# Editing a nanobody against a Salinicoccus response regulator

The target is a response regulator from Salinicoccus: MVERTEIHVVEPDEVFRRILIRTLEDGNDVEQLGVHGYSDGYDFMERYRYGEARCIYIINDILPKKNGIELVQHIRKTDIEGVIYFMTRSNTEEEMVYALNMGVDSYFIKPFNLKVFQARINRLVNRGENLWV

The starting nanobody, numbered sequentially along its chain: EVQLLESGGGEVQPGGSLRLSCAASGFTFSLSKLSWYRQAPGKQREWVSTIYVGTNILYAESVKGRFTISRDNAKNTLYLQMSSLRAEDTAVYYCARRPLGPMADRDWGGLVWGQGTLVTVKP

Predicted starting complex, target first:
């Protein structure tokens, strides 16, 4: 049985956030996928509800009032199995290792190609299996 | 090939202790997120604990204070020290690994796990 996947996009830039959401919804069955957008970490904390769905989080590393690392730490208190991607402009190896230690699983280096972004996320969504394998 | 081999399971009395080990190969152990999961008969697989690349460690509420996760990067081995064991801890315990960074995309963000080791806490 294919479990529903919920994708949570946290991106302060409204136009870019809308583009990311539309890109993720393109070609996917709404019965199998939910895509949710958030303008900052407080918006996320207020509206996000952890459930039994498989979750993918796509988080800009720089957010108003809280940085993305703080949000990752919050998520990991309840969702260990979810996959967390950072969106970031440029990082040293040291910064990337730090993020991975705090609970980030992978990342997109800005600027990135939207078709590549879509393909990378769709592999997880379209497997029809638990994100565990 | 990624391989994870759990050991150290067995039968214990309530209140007893066991130390589980997970020998790992086929990946860069020191740069991996490592976890313990368990599955009781007839139940869903349940997360137990995770240790990240550095010193960040998380525990399920049900085991906090009783279980200690650790890793030995020199031996490529993950450990779970279990104490104050209860009947509800009876399960097959699995060591699990999720690739990080660029490799996460190739492995679909999924966990790889071993075959498990049985822990039985007698009534």
């Amino acid at each position: 049985m294919v479990e529903r996947t919920e994708i949570h996009v946290v991106e302060p830039d409204e136009v870019f956030r809308r583009i990311l959401i539309r890109t993720l919804e393109d070609g996917n069955d709404v019965e199998q996928l939910g895509v949710h957008g958030y303008s900052d970490g407080y918006d996320f904390m207020e509206r996000y509800r952890y459930g039994e769905a498989r979750c993918i989080y796509i988080i800009n590393d720089i957010l108003p009032k809280k940085n993305g690392i703080e949000l990752v730490q919050h998520i990991r208190k309840t969702d260990i199995e979810g996959v967390i991607y950072f969106m970031t402009r440029s990082n040293t190896e040291e910064e990337m290792v730090y993020a991975l230690n705090m609970g980030v699983d992978s990342y997109f280096i800005k600027p990135f190609n939207l078709k590549v972004f879509q393909a990378r996320i769709n592999r997880l969504v379209n497997r029809g299996e638990n994100l565990w394998v | 090939e990624v391989q994870l081999l759990e050991s150290g399971g067995g039968e214990v009395q309530p209140g007893g202790s066991l130390r589980l080990s997970c020998a790992a190969s086929g990946f860069t152990f020191s740069l991996s997120k490592l976890s313990w999961y368990r599955q009781a008969p007839g139940k869903q697989r349940e997360w137990v604990s995770t240790i990240y690349v550095g010193t960040n460690i998380l525990y399920a509420e049900s085991v906090k204070g009783r279980f200690t996760i650790s890793r030995d990067n020199a031996k490529n081995t993950l450990y779970l020290q279990m104490s104050s064991l209860r009947a509800e801890d009876t399960a097959v315990y699995y060591c699990a690994r999720r690739p990080l960074g660029p490799m996460a995309d190739r492995d679909w963000g999924g966990l790889v796990w071993g075959q498990g080791t049985l822990v039985t806490v007698k009534p």

Every structure and binding effect described here is computed rather than measured.

## The CDR2 strand and the CDR3 loop

The first variant combines T50D and L111V. The binder's T50, in CDR2, grazes target I80, while its L111, in CDR3, rests against target W132. Does the pair damage binding?

Result: It does; predicted binding suffers, and the starting sequence remains the best design so far. No reliable pose emerges. A charge beside nonpolar I80 or a shorter reach toward W132 could be responsible.

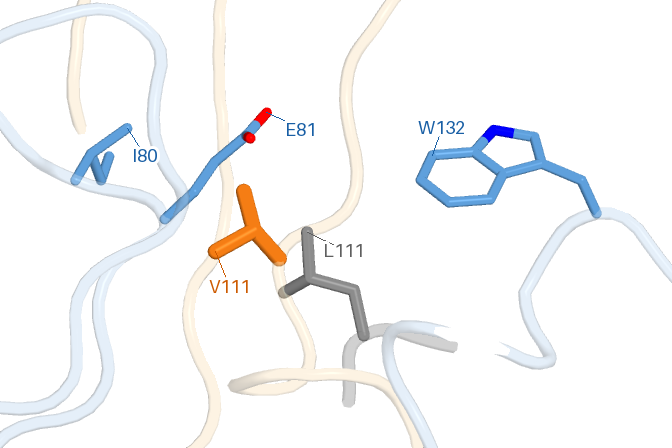
L111V is shown near target I80, E81 and W132, with the old side chain gray, the new one orange and target residues blue. Each close-up shows one of several predicted models, with close polar atoms joined by dashes; the text follows the consensus of the predictions, so the two can differ.

G101I adds a branched side chain to CDR3, where the glycine backbone hydrogen-bonds to target S106 and to the backbone of target D105. Is this edit harmful or helpful?

Result: Harmful, according to the prediction. The binder cannot be placed with confidence. Glycine lets backbones approach closely, so isoleucine may crowd out those bonds.

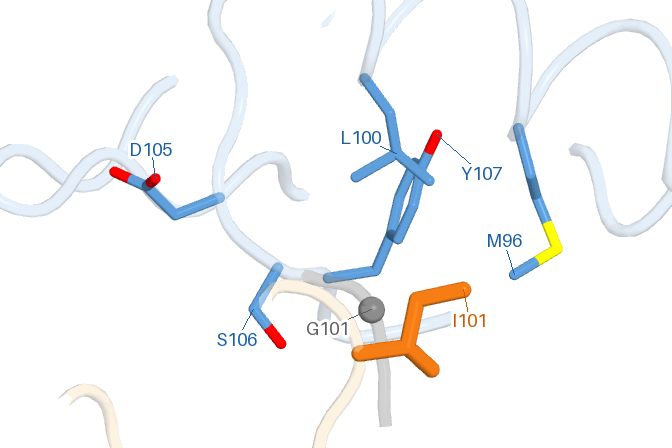
G101I is shown with target M96, L100, D105, S106 and Y107.

P99H and D105W change CDR3 together. Binder P99 brushes target D105, while the binder's own D105 hydrogen-bonds to target Y85 and lies against target R120, forming a salt bridge. Would this variant bind more weakly than the best design so far, or more strongly?

Result: More weakly, the computation suggests, and its pose is uncertain. Tryptophan cannot keep the salt bridge, and losing proline may loosen the loop, but the two effects cannot be separated.

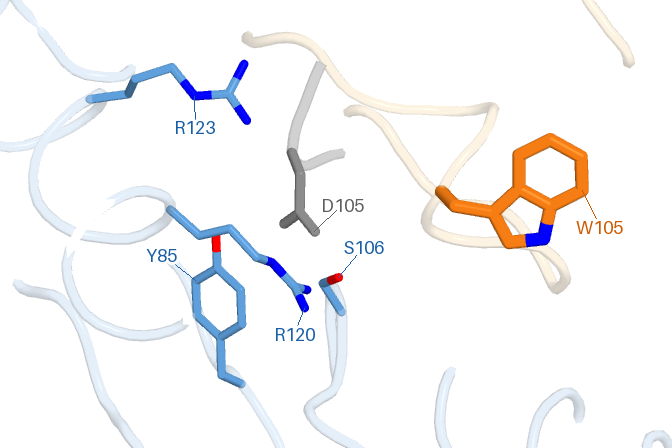
D105W is laid onto the earlier design's pose, beside target Y85, S106, R120 and R123.

G101R and P102W replace the glycine that bonds to target D105 and S106, along with the proline that leans on target Y107. Do they strengthen binding?

Result: No, predicted binding gets far weaker. There is no dependable structure to inspect, though two bulky residues may be hard to fit where the loop runs so close to the target.

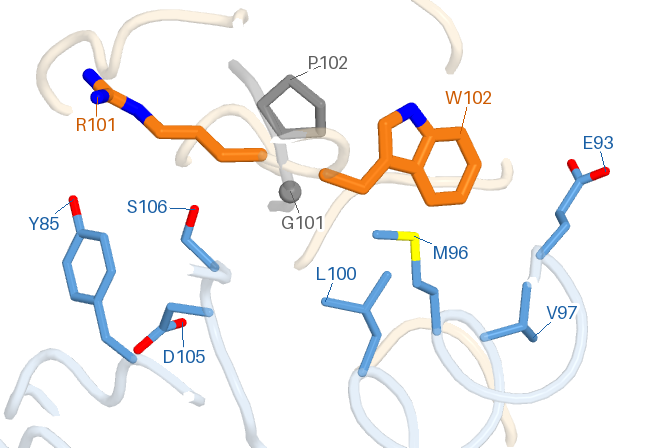
G101R and P102W appear among target residues including M96, L100, D105 and S106.

Now take P102W alone, replacing the proline against target Y107 and leaving binder G101 intact. Does it damage binding?

Result: It does; modelled binding suffers, again without a trustworthy pose. Proline's compact ring may help shape the loop. The loss is smaller than for the pair, suggesting that G101R adds harm of its own.

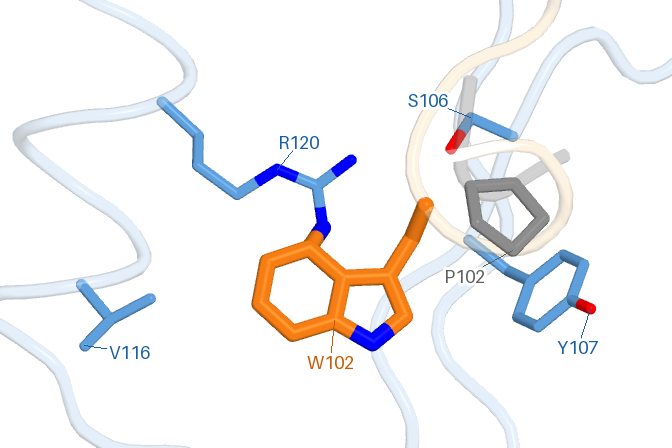
P102W is shown with target S106, Y107, V116 and R120.

L100V shortens a CDR3 side chain that sits against the target's own L100 and D105. Is it harmful or helpful?

Result: Helpful, by a large predicted margin, and L100V is carried forward. Valine touches the same two residues. Elsewhere, binder R98 is no longer close to the like-charged target R76, though it loses a hydrogen bond to the target G82 backbone, and binder W113 leaves target W132. These contacts do not clearly explain the gain. Valine, which branches next to the backbone, may favor an extended shape suited to the neighboring backbone bonds.

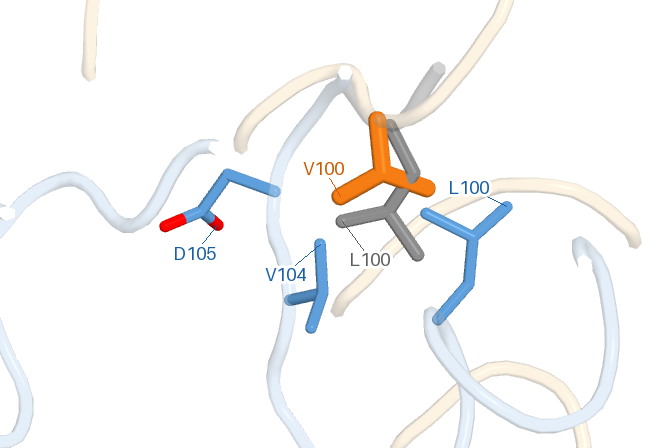
The binder's L100V is shown against target L100, V104 and D105.

## CDR2 and target N101

Y52F removes the hydroxyl from a CDR2 ring that lies on target N101 and G103. Would this variant bind more weakly than the best design so far, or more strongly?

Result: More strongly, by prediction, so Y52F joins L100V. Phenylalanine keeps both contacts, and binder W113 returns to target W132. The ring seems sufficient here, and the hydroxyl may have been costly to shield from water.

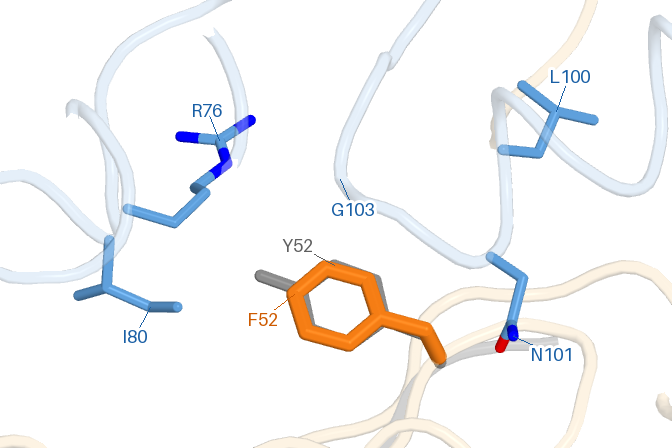
Y52F is shown with target R76, I80, L100, N101 and G103.

N56D turns a CDR2 amide into an acid. The asparagine nestles against target N101, hydrogen-bonding to that residue's backbone and also bonding to it through its own backbone. Does the edit strengthen binding?

Result: No, computed binding gets far weaker, with no convincing pose. Aspartate has nearly the same shape, but its charged side chain cannot donate a hydrogen bond, which probably makes it a poor partner for a backbone carbonyl.

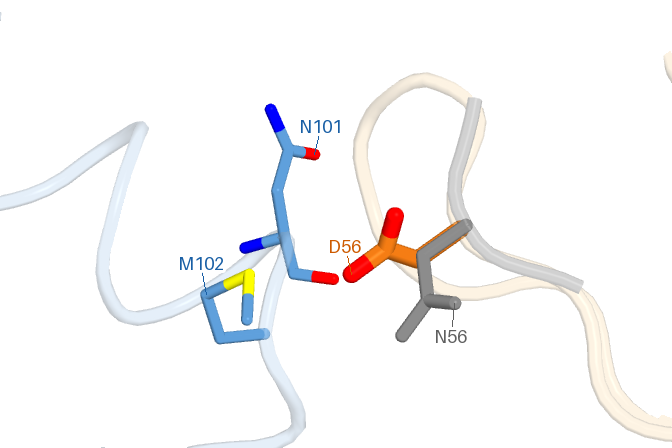
N56D is shown beside target N101 and M102.

## The middle of CDR3

M103G removes a binder side chain that has no lasting contact with the target. Does it damage binding?

Result: It doesn't; predicted binding improves greatly, and the best design so far now carries L100V, Y52F and M103G. The glycine only skims target S106 and R120. Binder Y37 and V53 gain contacts with target V133 and N101 respectively, while binder L111 and W113 leave target W132. Glycine may permit a turn that seats the binder better. Binder R98 is also near target R76 again, so that repulsion appears tolerable.

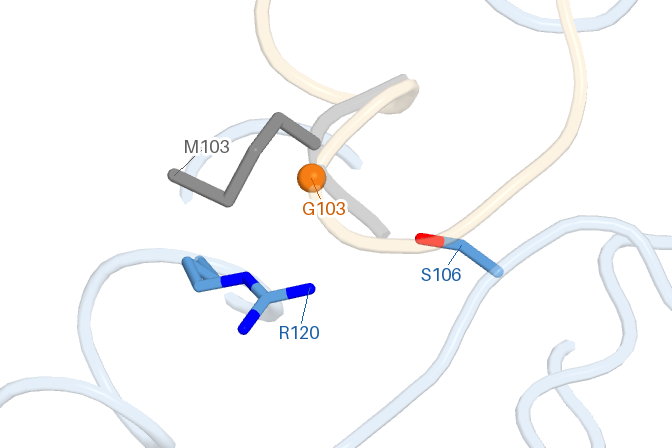
M103G is shown near target S106 and R120.

G103D puts an acidic side chain at that same position, where glycine lightly touches target S106 and R120. Is it harmful or helpful?

Result: Harmful, the prediction indicates. Aspartate finds no steady partner, not even the positive R120, and binder Y37 and V53 lose their new contacts. Since both methionine and aspartate trail glycine, backbone freedom is probably what counts here.

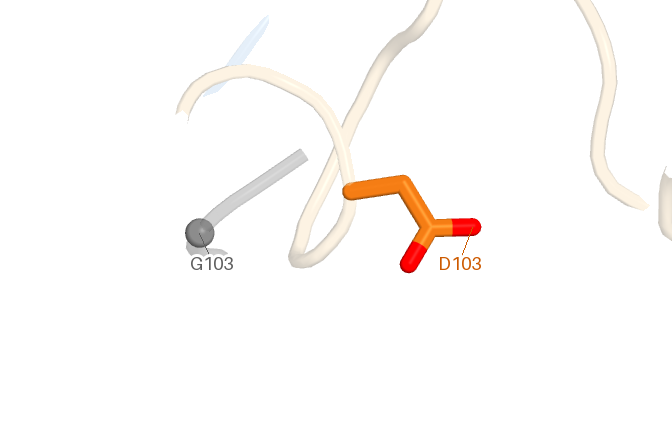
G103D is shown with the old binder laid onto the new pose and no target residue close enough to draw.

## CDR2 over target N101 and G103

F52V swaps the ring resting on target N101 and G103 for a small, branched side chain. Would this variant bind more weakly than the best design so far, or more strongly?

Result: Far more weakly, as modelled. Valine makes no consistent contact, and binder N56 loses part of its hold on target N101. New contacts elsewhere, including binder R98 against target W132, do not compensate. The ring probably both covers this patch and supports the neighboring loop.

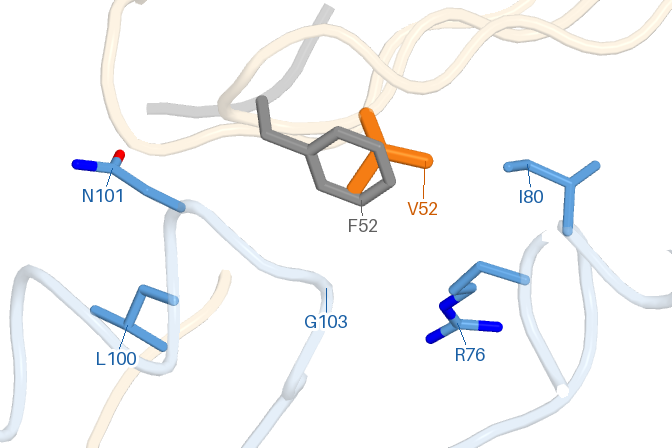
F52V is shown with target R76, I80, L100, N101 and G103.

F52D replaces the same ring on target N101 and G103 with a short, charged side chain. Does it strengthen binding?

Result: No, binding is expected to weaken. Aspartate only grazes target I80, N101 and G103. Binder T50 gains a hydrogen bond to target E81, but framework Y37 and W47 lose packing against the target. Such new polar contacts may explain why aspartate costs less than valine; being nonpolar is evidently not enough here.

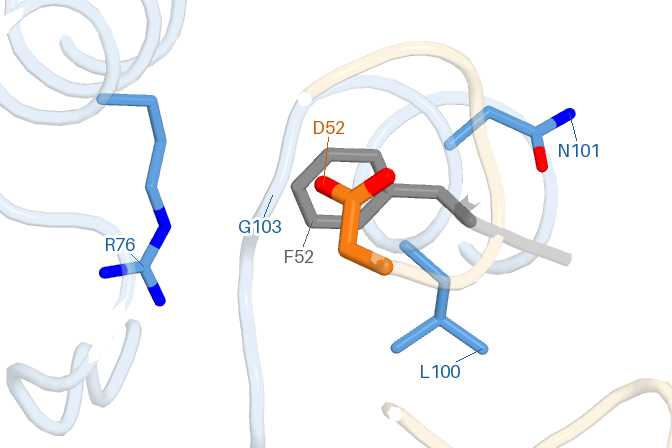
F52D is shown with target R76, L100, N101 and G103.

## CDR3 along the target's strands and helices

W108G removes a CDR3 tryptophan that now lies against target V83, Y85, D105, S106 and L124, with its backbone hydrogen-bonded to target R123. Does the edit damage binding?

Result: It does; predicted binding suffers. Glycine makes only glancing contact with target R123, L124, R127 and L131. It likely leaves bare the broad, partly nonpolar surface that the rings covered.

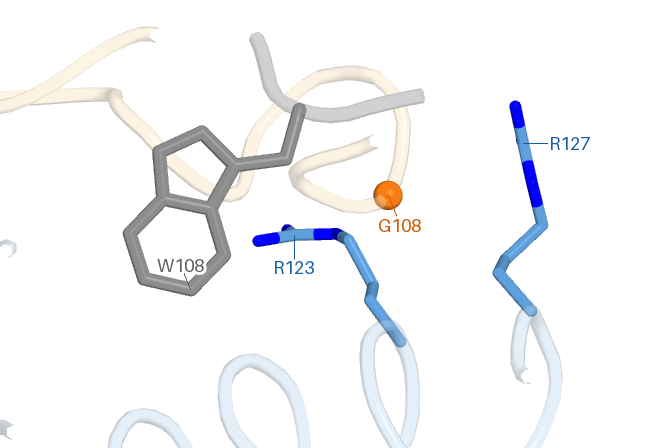
W108G is shown near target R123 and R127, with the old binder laid onto the new pose.

P102E puts a flexible acid in place of the proline that now touches target M96 and Y107. Is it harmful or helpful?

Result: Very harmful, by computation. Glutamate stays against Y107 and adds a backbone hydrogen bond to it, but loses M96. Binder R98 also loses bonds to the backbones of target G82 and W132. Taken with P102W, this suggests that the site prefers proline's small, rigid, nonpolar ring.

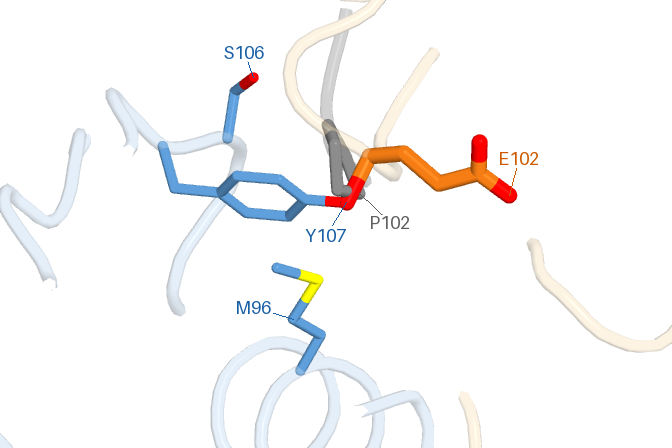
P102E is shown with target M96, S106 and Y107.

V100L restores leucine where the binder's valine meets target L100 and D105. Would this variant bind more weakly than the best design so far, or more strongly?

Result: More weakly, the prediction says. The pose shifts, and leucine lies against target V83, D105 and S106, while binder R106 comes near the like-charged target R123. Valine wins in both sequence backgrounds, perhaps because the longer leucine alters how the loop sits.

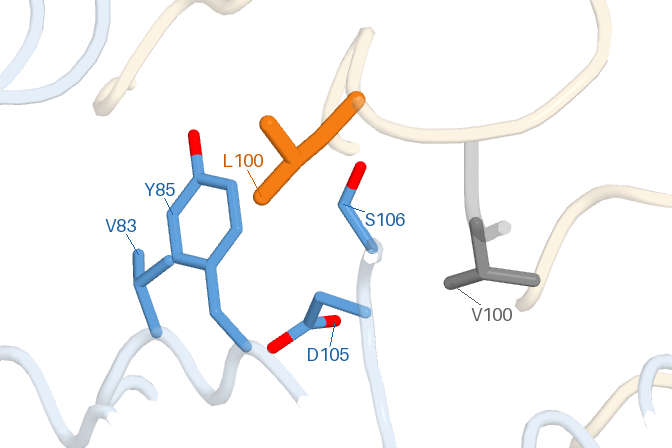
V100L is shown with target V83, Y85, D105 and S106, the old binder laid onto the new pose.

G103D and W108G now come together, changing the glycine that skims target S106 and R120 and the tryptophan that covers the patch around target V83 and Y85. Does the combination strengthen binding?

Result: No, modelled binding gets weaker, as with each edit alone. Aspartate has no stable partner, and the new glycine merely brushes target R123, L124 and R127. Binder D105 gains a salt bridge to target R123, apparently too little to offset the lost packing and flexibility.

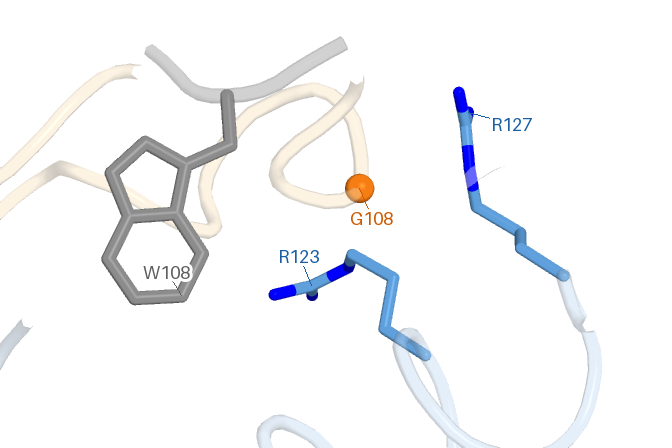
W108G in this pair is shown near target R123 and R127, with the old binder laid onto the new pose.

## Across the CDR loops

F52L and W108L turn two aromatic residues into leucines. Binder F52 rests on target N101 and G103, while binder W108 spans target V83, Y85, D105, S106 and L124 and bonds to R123. Does the pair damage binding?

Result: It does; predicted binding suffers greatly. Binder L52 keeps only N101, and binder L108 keeps the others in its patch but loses L124 and the R123 bond. Binder R98 also loses its salt bridge with target D105. Leucine may cover too little surface, although neither edit is tested alone.

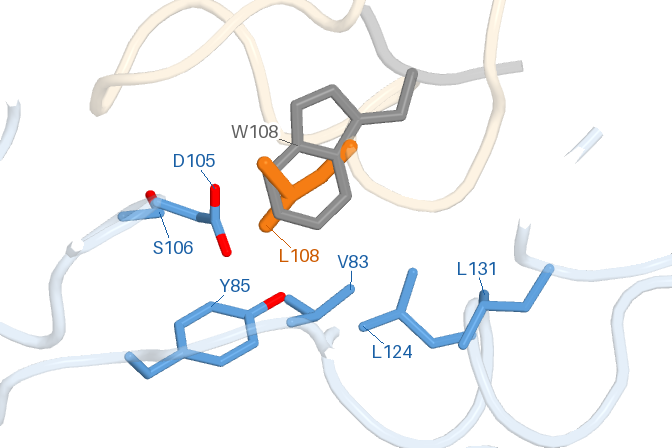
W108L is shown with target V83, Y85, D105, S106, L124 and L131.

K33R and G54H change CDR1 and CDR2. Binder K33 forms a salt bridge with target D105 near the like-charged target R76, and the backbone of binder G54 hydrogen-bonds to target N101. Is the pair harmful or helpful?

Result: Helpful, as computed, and both edits are kept. Arginine remains near R76 and trades the salt bridge for a hydrogen bond to the target I80 backbone. Histidine keeps the bond to N101 and adds packing against it. Either edit, or both, could account for the gain.

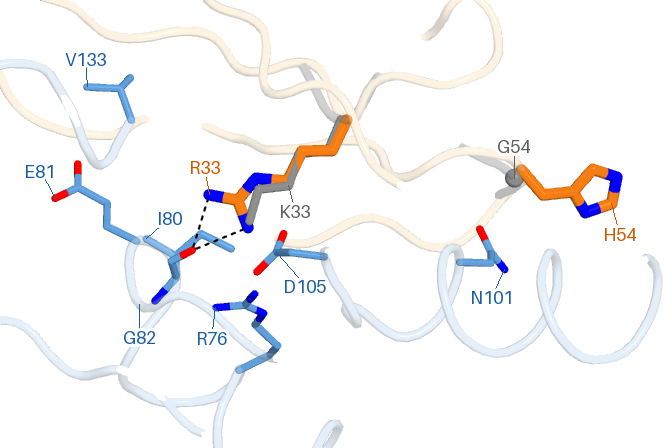
K33R and G54H are shown with target residues including R76, I80, N101 and D105.

## What this target wants from a binder

The best design overall carries K33R, Y52F, G54H, L100V and M103G, and is predicted to bind far better than the start: EVQLLESGGGEVQPGGSLRLSCAASGFTFSLSRLSWYRQAPGKQREWVSTIFVHTNILYAESVKGRFTISRDNAKNTLYLQMSSLRAEDTAVYYCARRPVGPGADRDWGGLVWGQGTLVTVKP

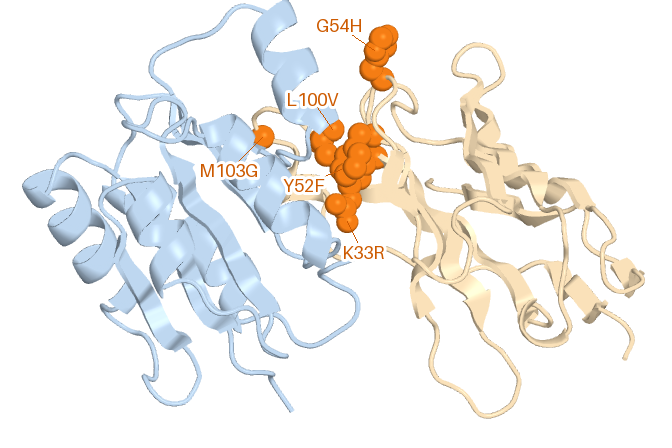
The whole final complex shows the target in pale blue, the binder in pale orange and the side chains that differ from the start as orange spheres.

The predictions favor a CDR3 that fits closely along target D105, S106 and Y107. On the binder, that means compact valine at 100, glycine at 101 for backbone hydrogen bonds, proline at 102 against target M96 and Y107, and glycine at 103, probably for freedom to turn. A broad tryptophan at 108 covers target V83, Y85 and L124. Aspartate at binder 105 pairs with target Y85 and R120, though its value is never isolated.

Around target N101, they favor phenylalanine at binder 52 and a neutral, hydrogen-bond-donating asparagine at 56. Arginine at 33 and histidine at 54 are supported only as a pair. The framework also takes part, with binder W47 on target I80 and binder Y37 and W113 on target V133.

They disfavor bulk at binder 101 and 102, acids at 52, 56, 102 and 103, and loss of the aromatic rings at 52 and 108. An extra hydrogen bond or salt bridge does not guarantee better predicted binding when it comes at the expense of this close fit.